Student: The target is a cysteine methyltransferase from Actinomycetes, and the sequence may be one domain of it. Both chains are numbered from their first residue.
Target sequence: MERVREPDEFAERVLDLVERIPPGMVMSYGDVAEYLGEGGPRQVGRVMSLWGGGVPWWRVIRADGSAPPGHEARARAHWREEGTALRGDRVDMRHARWPGP
Starting binder, a 90-residue minibinder: SLSEEFMKYLKENGVTDEQTLKKLEAAEEFLKELEEEGKLLEFLENFDGDETEKRAEKFVEKNGEFSSLDDFIDYIMFYLSDYNEYLDNQ

A model of the two together, with the target as the first chain:
Amino acid sequence: MERVREPDEFAERVLDLVERIPPGMVMSYGDVAEYLGEGGPRQVGRVMSLWGGGVPWWRVIRADGSAPPGHEARARAHWREEGTALRGDRVDMRHARWPGP
Amino acid sequence: SLSEEFMKYLKENGVTDEQTLKKLEAAEEFLKELEEEGKLLEFLENFDGDETEKRAEKFVEKNGEFSSLDDFIDYIMFYLSDYNEYLDNQ
């Protein structure tokens, strides 16, 4: 399958922000878009799906504290390693949410 | 269908649920259809456009594996993320 082009300026801004999320903290897809003042959660999700493998992708999650489908076990392993506050199977957003730099 | 090598990668990463694998196969089928038509890159660059949504909605209606368009888009993103990571690790 053909691979997409290099990240554009928006994608680079997303990836740069995600690299700055501290261990044990998270942002939702919507939080990232809101901080950047551009795009929405779906556009951030697109960037993460295409280029997110090289950044701490487990720190970008759904607003309800859940990982994207198919990544739950992998994300949970990272969350436990980093001491991310959890609430059941989800991140405790009240305590782990990072407001941005 | 998903390749044996990619299936092995998925299983090594804990993706073993039969229904999940069927949804990933459907996502791959959709993306390959776009690629055969020369429309894959346009879809990926225009992920949120009206034409993109209409095409995805038609696929969801025909396929029957997804509960909603959002469910399908989630699996498109799941497929892309893991497939790109798989390729980077070869």
The structures and the shifts in binding are all computed, read from how a structure prediction model rates each variant's interface, and none is measured. The first design makes p.Asp82Phe in the binder's helix 5. Asp82 hydrogen-bonds to the target's His71 and forms a salt bridge with its Arg74. What does Phe do there?

Tutor: Predicted affinity hardly moves, so the starting design remains the best design so far. Phe82 gives up both polar links and lies against the target's Gly70, His71 and Arg74 instead. Binder Glu85 picks up a salt bridge with Arg74, which may offset the lost charge pair.

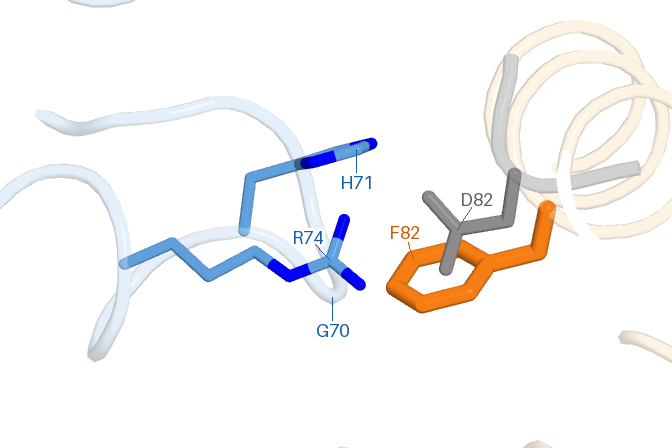
Close-up of p.Asp82Phe, with the old side chain in gray, the new one in orange and the target's Gly70, His71 and Arg74 in blue. Dashes in these pictures mark polar contacts in a single prediction; some don't hold up in repeat predictions, and the text doesn't count them.

Student: The next design returns to the starting sequence and makes p.Leu41His. Leu41, in helix 3, rests on the target's Glu2 and Arg3. Can His take over?

Tutor: It comes out behind in the prediction, and the starting design stays in front. His41 keeps no lasting contact with the target, and binder Glu35 also loses its hydrogen bond to the backbone of Glu2. Probably a polar ring replaces Leu's nonpolar packing poorly.

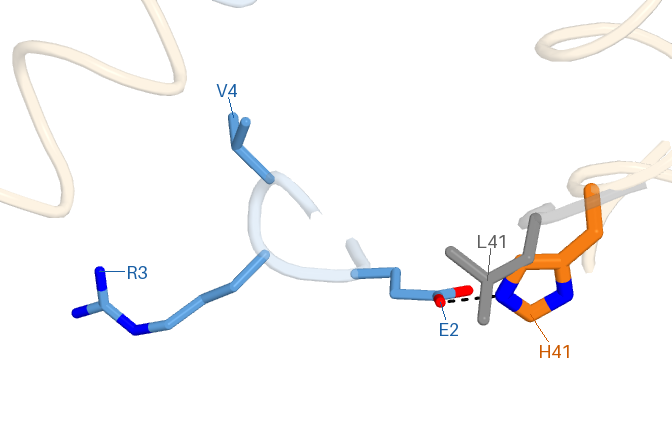
Close-up of p.Leu41His near the target's Glu2, Arg3 and Val4.

Student: Same position, different chemistry: p.Leu41Lys, again on the best design so far. Does a long, positively charged chain do any better against Glu2 and Arg3?

Tutor: This mutation is computed to be unfavorable, so it is not kept. The model cannot settle where Lys41 goes, and Leu's packing is no longer seen. The likely reason is the one suggested for His: a nonpolar contact is given up and nothing dependable replaces it.

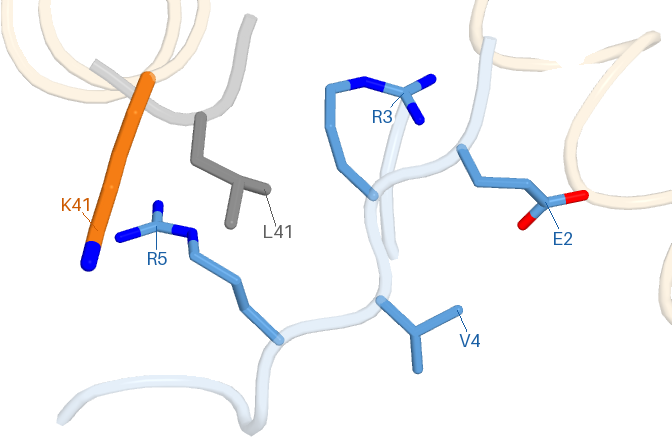
Close-up of p.Leu41Lys near the target's Glu2, Arg3, Val4 and Arg5.

Student: One residue back in helix 3, Leu40 packs against the target's Met1. What if the design carries p.Leu40Gly?

Tutor: Predicted affinity falls, and Leu40 stays. Gly has no side chain to lay against Met1, which probably accounts for the drop. The model places nothing at this position with confidence.

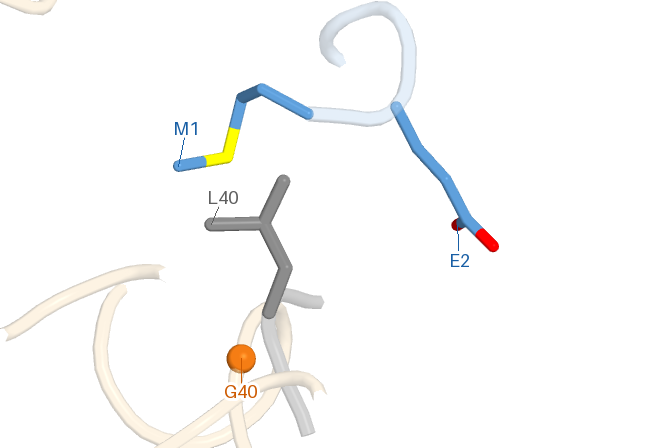
Close-up of p.Leu40Gly near the target's Met1 and Glu2.

Student: Helix 2 reaches Met1 too, through Leu31. The next design has p.Leu31Phe, which is still nonpolar but larger. How does it fare?

Tutor: It ranks behind the best design so far in the prediction and is dropped. Phe31 has no well-defined position, whereas Leu31 packs on Met1. The ring may simply be too bulky for this spot.

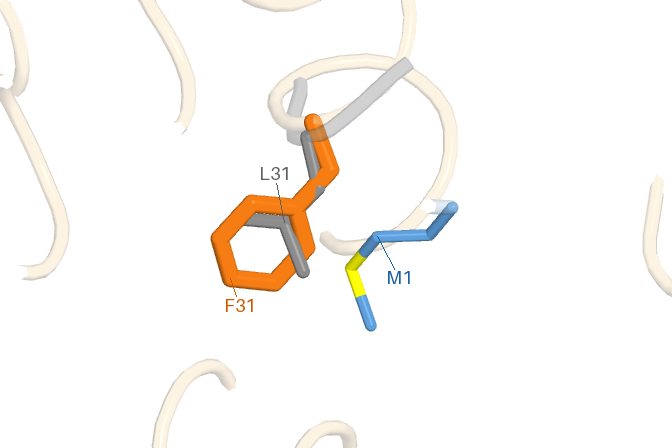
Close-up of p.Leu31Phe near the target's Met1.

Student: Back to helix 5, where Phe78 covers the target's Pro69, Gly70 and His71. The design makes p.Phe78Gln. Is a polar side chain tolerated?

Tutor: No, predicted affinity falls sharply, and the mutation is not carried forward. None of Phe78's three contacts is reliably replaced, since the model is unsure of Gln78's placement. A polar amide is probably a poor match for the nonpolar surface at Pro69.

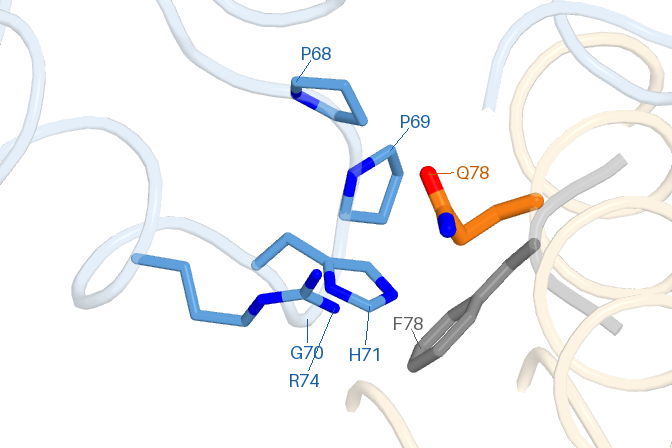
Close-up of p.Phe78Gln near the target's Pro68, Pro69, Gly70, His71 and Arg74.

Student: Glu35, in helix 2, touches the target's Met1 and hydrogen-bonds to the backbone of Glu2, yet its negative charge sits close to Glu2's own. The design swaps it out with p.Glu35Tyr. Does losing the like charge pay?

Tutor: The swap is computed to be unfavorable, so Glu35 stays. Tyr35 removes the repulsion, but the model gives it no trustworthy position, and the old contacts go with Glu. The lost hydrogen bond may cost more than the relieved repulsion returns.

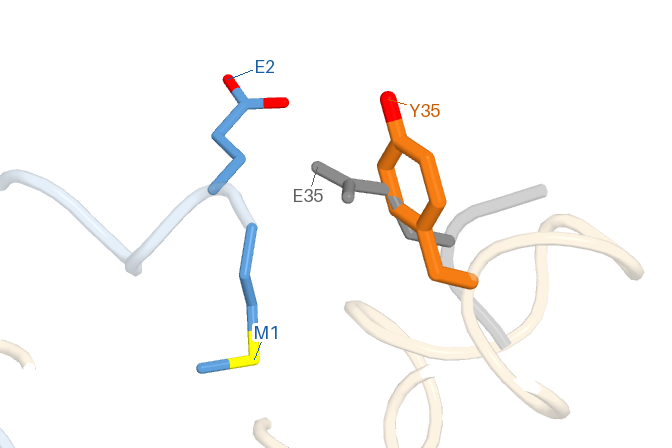
Close-up of p.Glu35Tyr near the target's Met1 and Glu2.

Student: The next design changes helix 1 with p.Met7Leu. Met7 has no steady contact with the target. Does the mutation matter?

Tutor: Predicted affinity is essentially unchanged, and the best design so far keeps Met7. Leu7 doesn't reach the target either. One nonpolar side chain replaces another away from the interface, so little change is unsurprising.

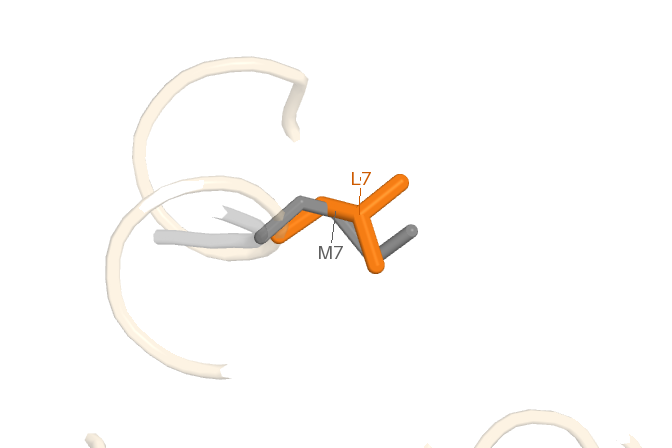
Close-up of p.Met7Leu, where no target residue is close enough to be drawn.

Student: In helix 5, Tyr75 lies on the target's Pro69. The design makes p.Tyr75Leu, keeping a nonpolar side chain but losing the aromatic ring. Is that enough?

Tutor: Far from it: the design comes out well behind in the prediction, and Tyr75 is retained. Leu75 isn't confidently placed on Pro69. Aromatic rings often pack well on proline, so losing the ring is a plausible cause.

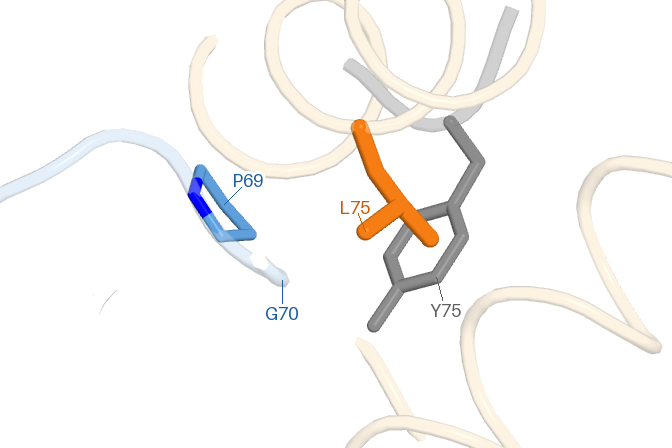
Close-up of p.Tyr75Leu near the target's Pro69 and Gly70.

Student: Leu44, in helix 3, packs on the target's Val4, while its backbone hydrogen-bonds to Arg46. What happens with p.Leu44Glu?

Tutor: Predicted affinity drops, and Leu44 remains. The model can't fix Glu44 in place, and the packing on Val4 is no longer seen. A charged side chain is likely a poor partner for nonpolar Val4.

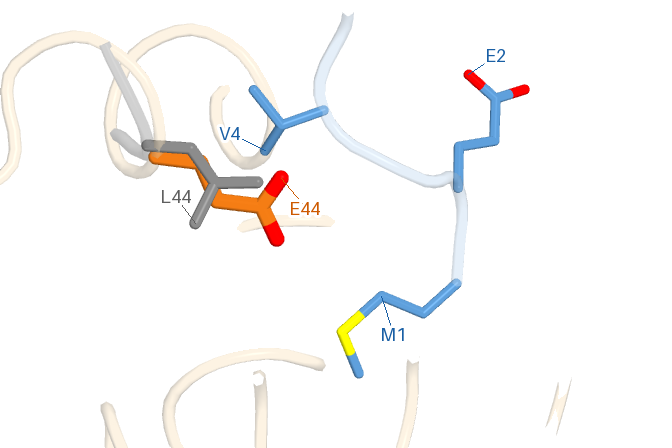
Close-up of p.Leu44Glu near the target's Met1, Glu2 and Val4.

Student: Now Phe78 again, but with p.Phe78Ala, which trims the ring to a single methyl group. The target's Pro69, Gly70 and His71 are still the neighbors. What is the result?

Tutor: This one is computed to be favorable and becomes the best design so far. Ala78 still touches Pro69 but gives up Gly70 and His71. Elsewhere, binder Val15 now packs on Gly70, and Glu85 forms a salt bridge with Arg74. Perhaps the smaller side chain lets these neighbors settle closer; unlike Gln, it is also nonpolar.

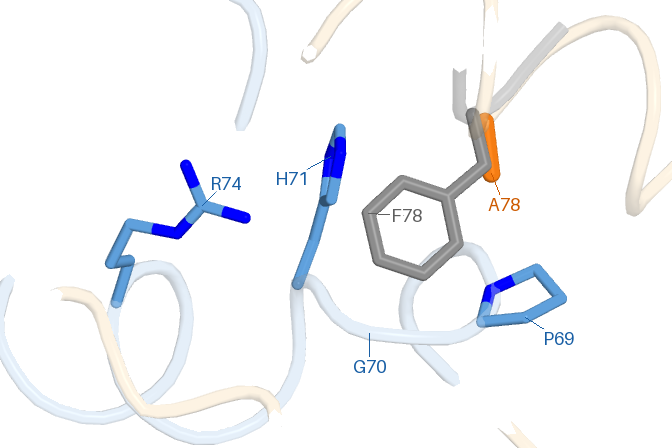
Close-up of p.Phe78Ala near the target's Pro69, Gly70, His71 and Arg74.

Student: With Ala78 in place, the next design adds p.Leu80Trp in helix 5. Leu80 only grazes the target's Ser49 and Leu50. Does a much larger side chain find more to hold?

Tutor: It does find more, yet predicted affinity falls steeply and the mutation is rejected. Trp80 packs on Met1, Glu2 and Leu50, but binder Leu41 loses Glu2 and Asn84 loses its hydrogen bond to Arg3. Trp's bulk may be disturbing its neighbors.

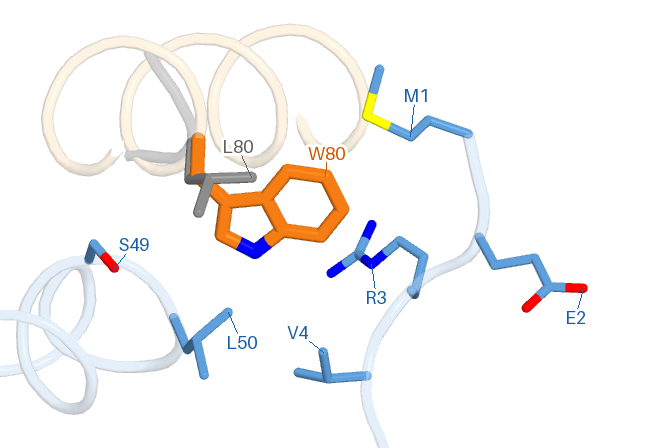
Close-up of p.Leu80Trp near the target's Met1, Glu2, Arg3, Val4, Ser49 and Leu50.

Student: p.Asp82Phe now goes onto the best design so far, the one with Ala78. Asp82 still hydrogen-bonds to the target's His71 and pairs with Arg74. Does the new background change the answer?

Tutor: It does: predicted affinity rises by a large margin, and the design with both Ala78 and Phe82 takes the lead. Phe82 packs on Gly70 and His71, at the cost of Asp82's polar links and Ser81's packing on Ser49. With Phe78 present the same mutation made no real difference, so Ala78 may leave the room this ring needs.

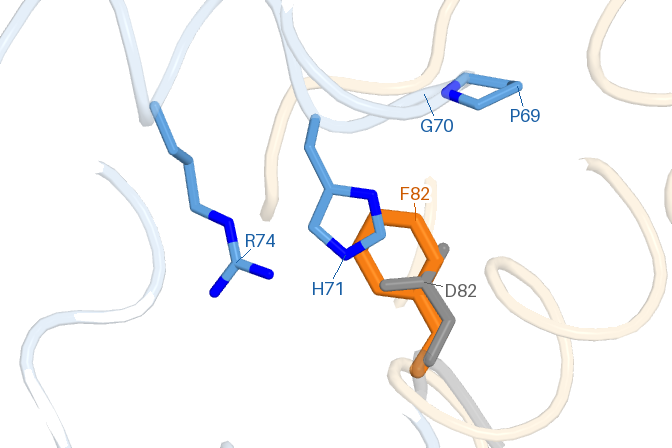
Close-up of p.Asp82Phe in the design with Ala78, near the target's Pro69, Gly70, His71 and Arg74.

Student: On that design, p.Leu44Tyr revisits helix 3. Leu44 still packs on the target's Val4. Can Tyr do the same job?

Tutor: It can, but the prediction puts the two level, so Leu44 stays. Tyr44 keeps the packing on Val4 and the backbone hydrogen bond to Arg46, and its side chain adds one to the backbone of Glu2. The contacts don't show why that extra bond brings no gain.

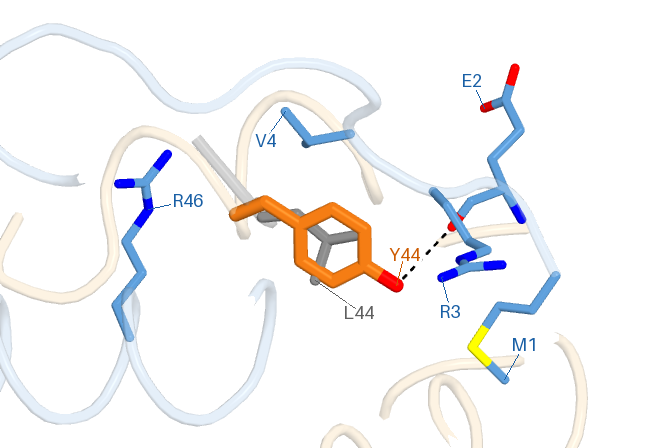
Close-up of p.Leu44Tyr near the target's Met1, Glu2, Arg3, Val4 and Arg46.

Student: Leu40, against the target's Met1, gets a larger nonpolar replacement in p.Leu40Phe. Better grip?

Tutor: The prediction places it behind the best design so far, and Leu40 is kept. Phe40 still packs on Met1, so the local contact doesn't explain the drop. Asn84 does lose its hydrogen bond to Arg3, and the ring may be larger than this spot suits.

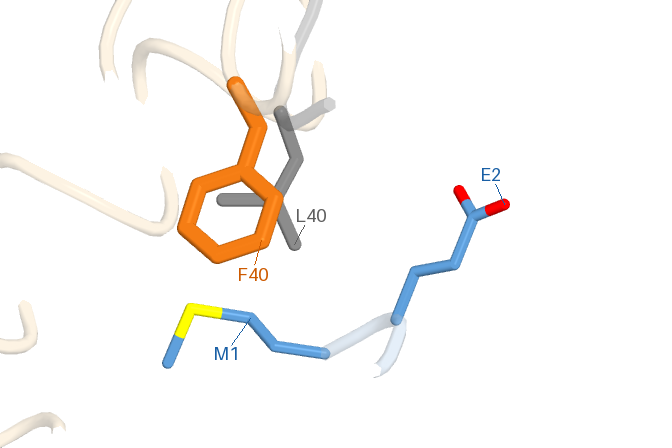
Close-up of p.Leu40Phe near the target's Met1 and Glu2.

Student: Ile73, in helix 5, packs on the target's Arg42. The design makes p.Ile73Tyr. Does an aromatic ring change anything?

Tutor: Nothing worth noting: predicted affinity stays about the same, and Ile73 is retained. Tyr73 packs on Arg42 just as Ile73 does, which fits the flat result.

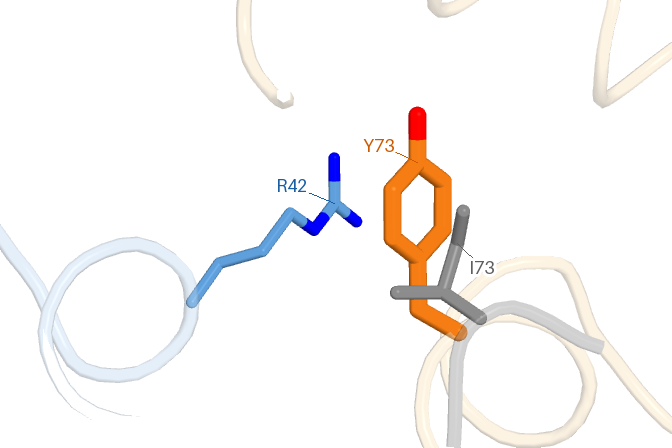
Close-up of p.Ile73Tyr near the target's Arg42.

Student: Which design finishes as the best?

Tutor: The one carrying p.Phe78Ala and p.Asp82Phe, with predicted affinity far above the starting design's.
Final binder: SLSEEFMKYLKENGVTDEQTLKKLEAAEEFLKELEEEGKLLEFLENFDGDETEKRAEKFVEKNGEFSSLDDFIDYIMAYLSFYNEYLDNQ

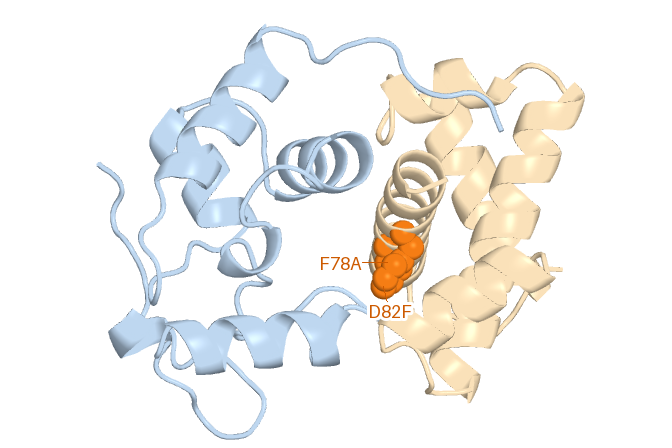
The whole final complex, with the target in pale blue, the binder in pale orange and the side chains that differ from the start as orange spheres.

Student: So what does this target want from a binder?

Tutor: Around the target's Met1 to Val4, the predictions favor fitted nonpolar side chains. Leu31 and Leu40 suit Met1, and Phe is worse at either position. Leu41 should not become His or Lys. Position 44 accepts Leu or Tyr but not Glu, and Glu35 is better kept than replaced with Tyr.

Around Pro69 to His71, they favor Tyr75 over Leu, and a small nonpolar Ala at 78 over Phe or, worse, Gln. Phe82 helps greatly beside Ala78 but not beside Phe78, so treat those two positions as a pair. Avoid Trp at 80, even though it gains contacts.

The target's arginines are met by acids: Glu53 and Asp70 at Arg42, Asp74 at Arg62, Glu85 at Arg74 and Asp88 at Arg3. Keeping them is sensible, though no design here tests them. At 73, Ile and Tyr serve Arg42 equally well.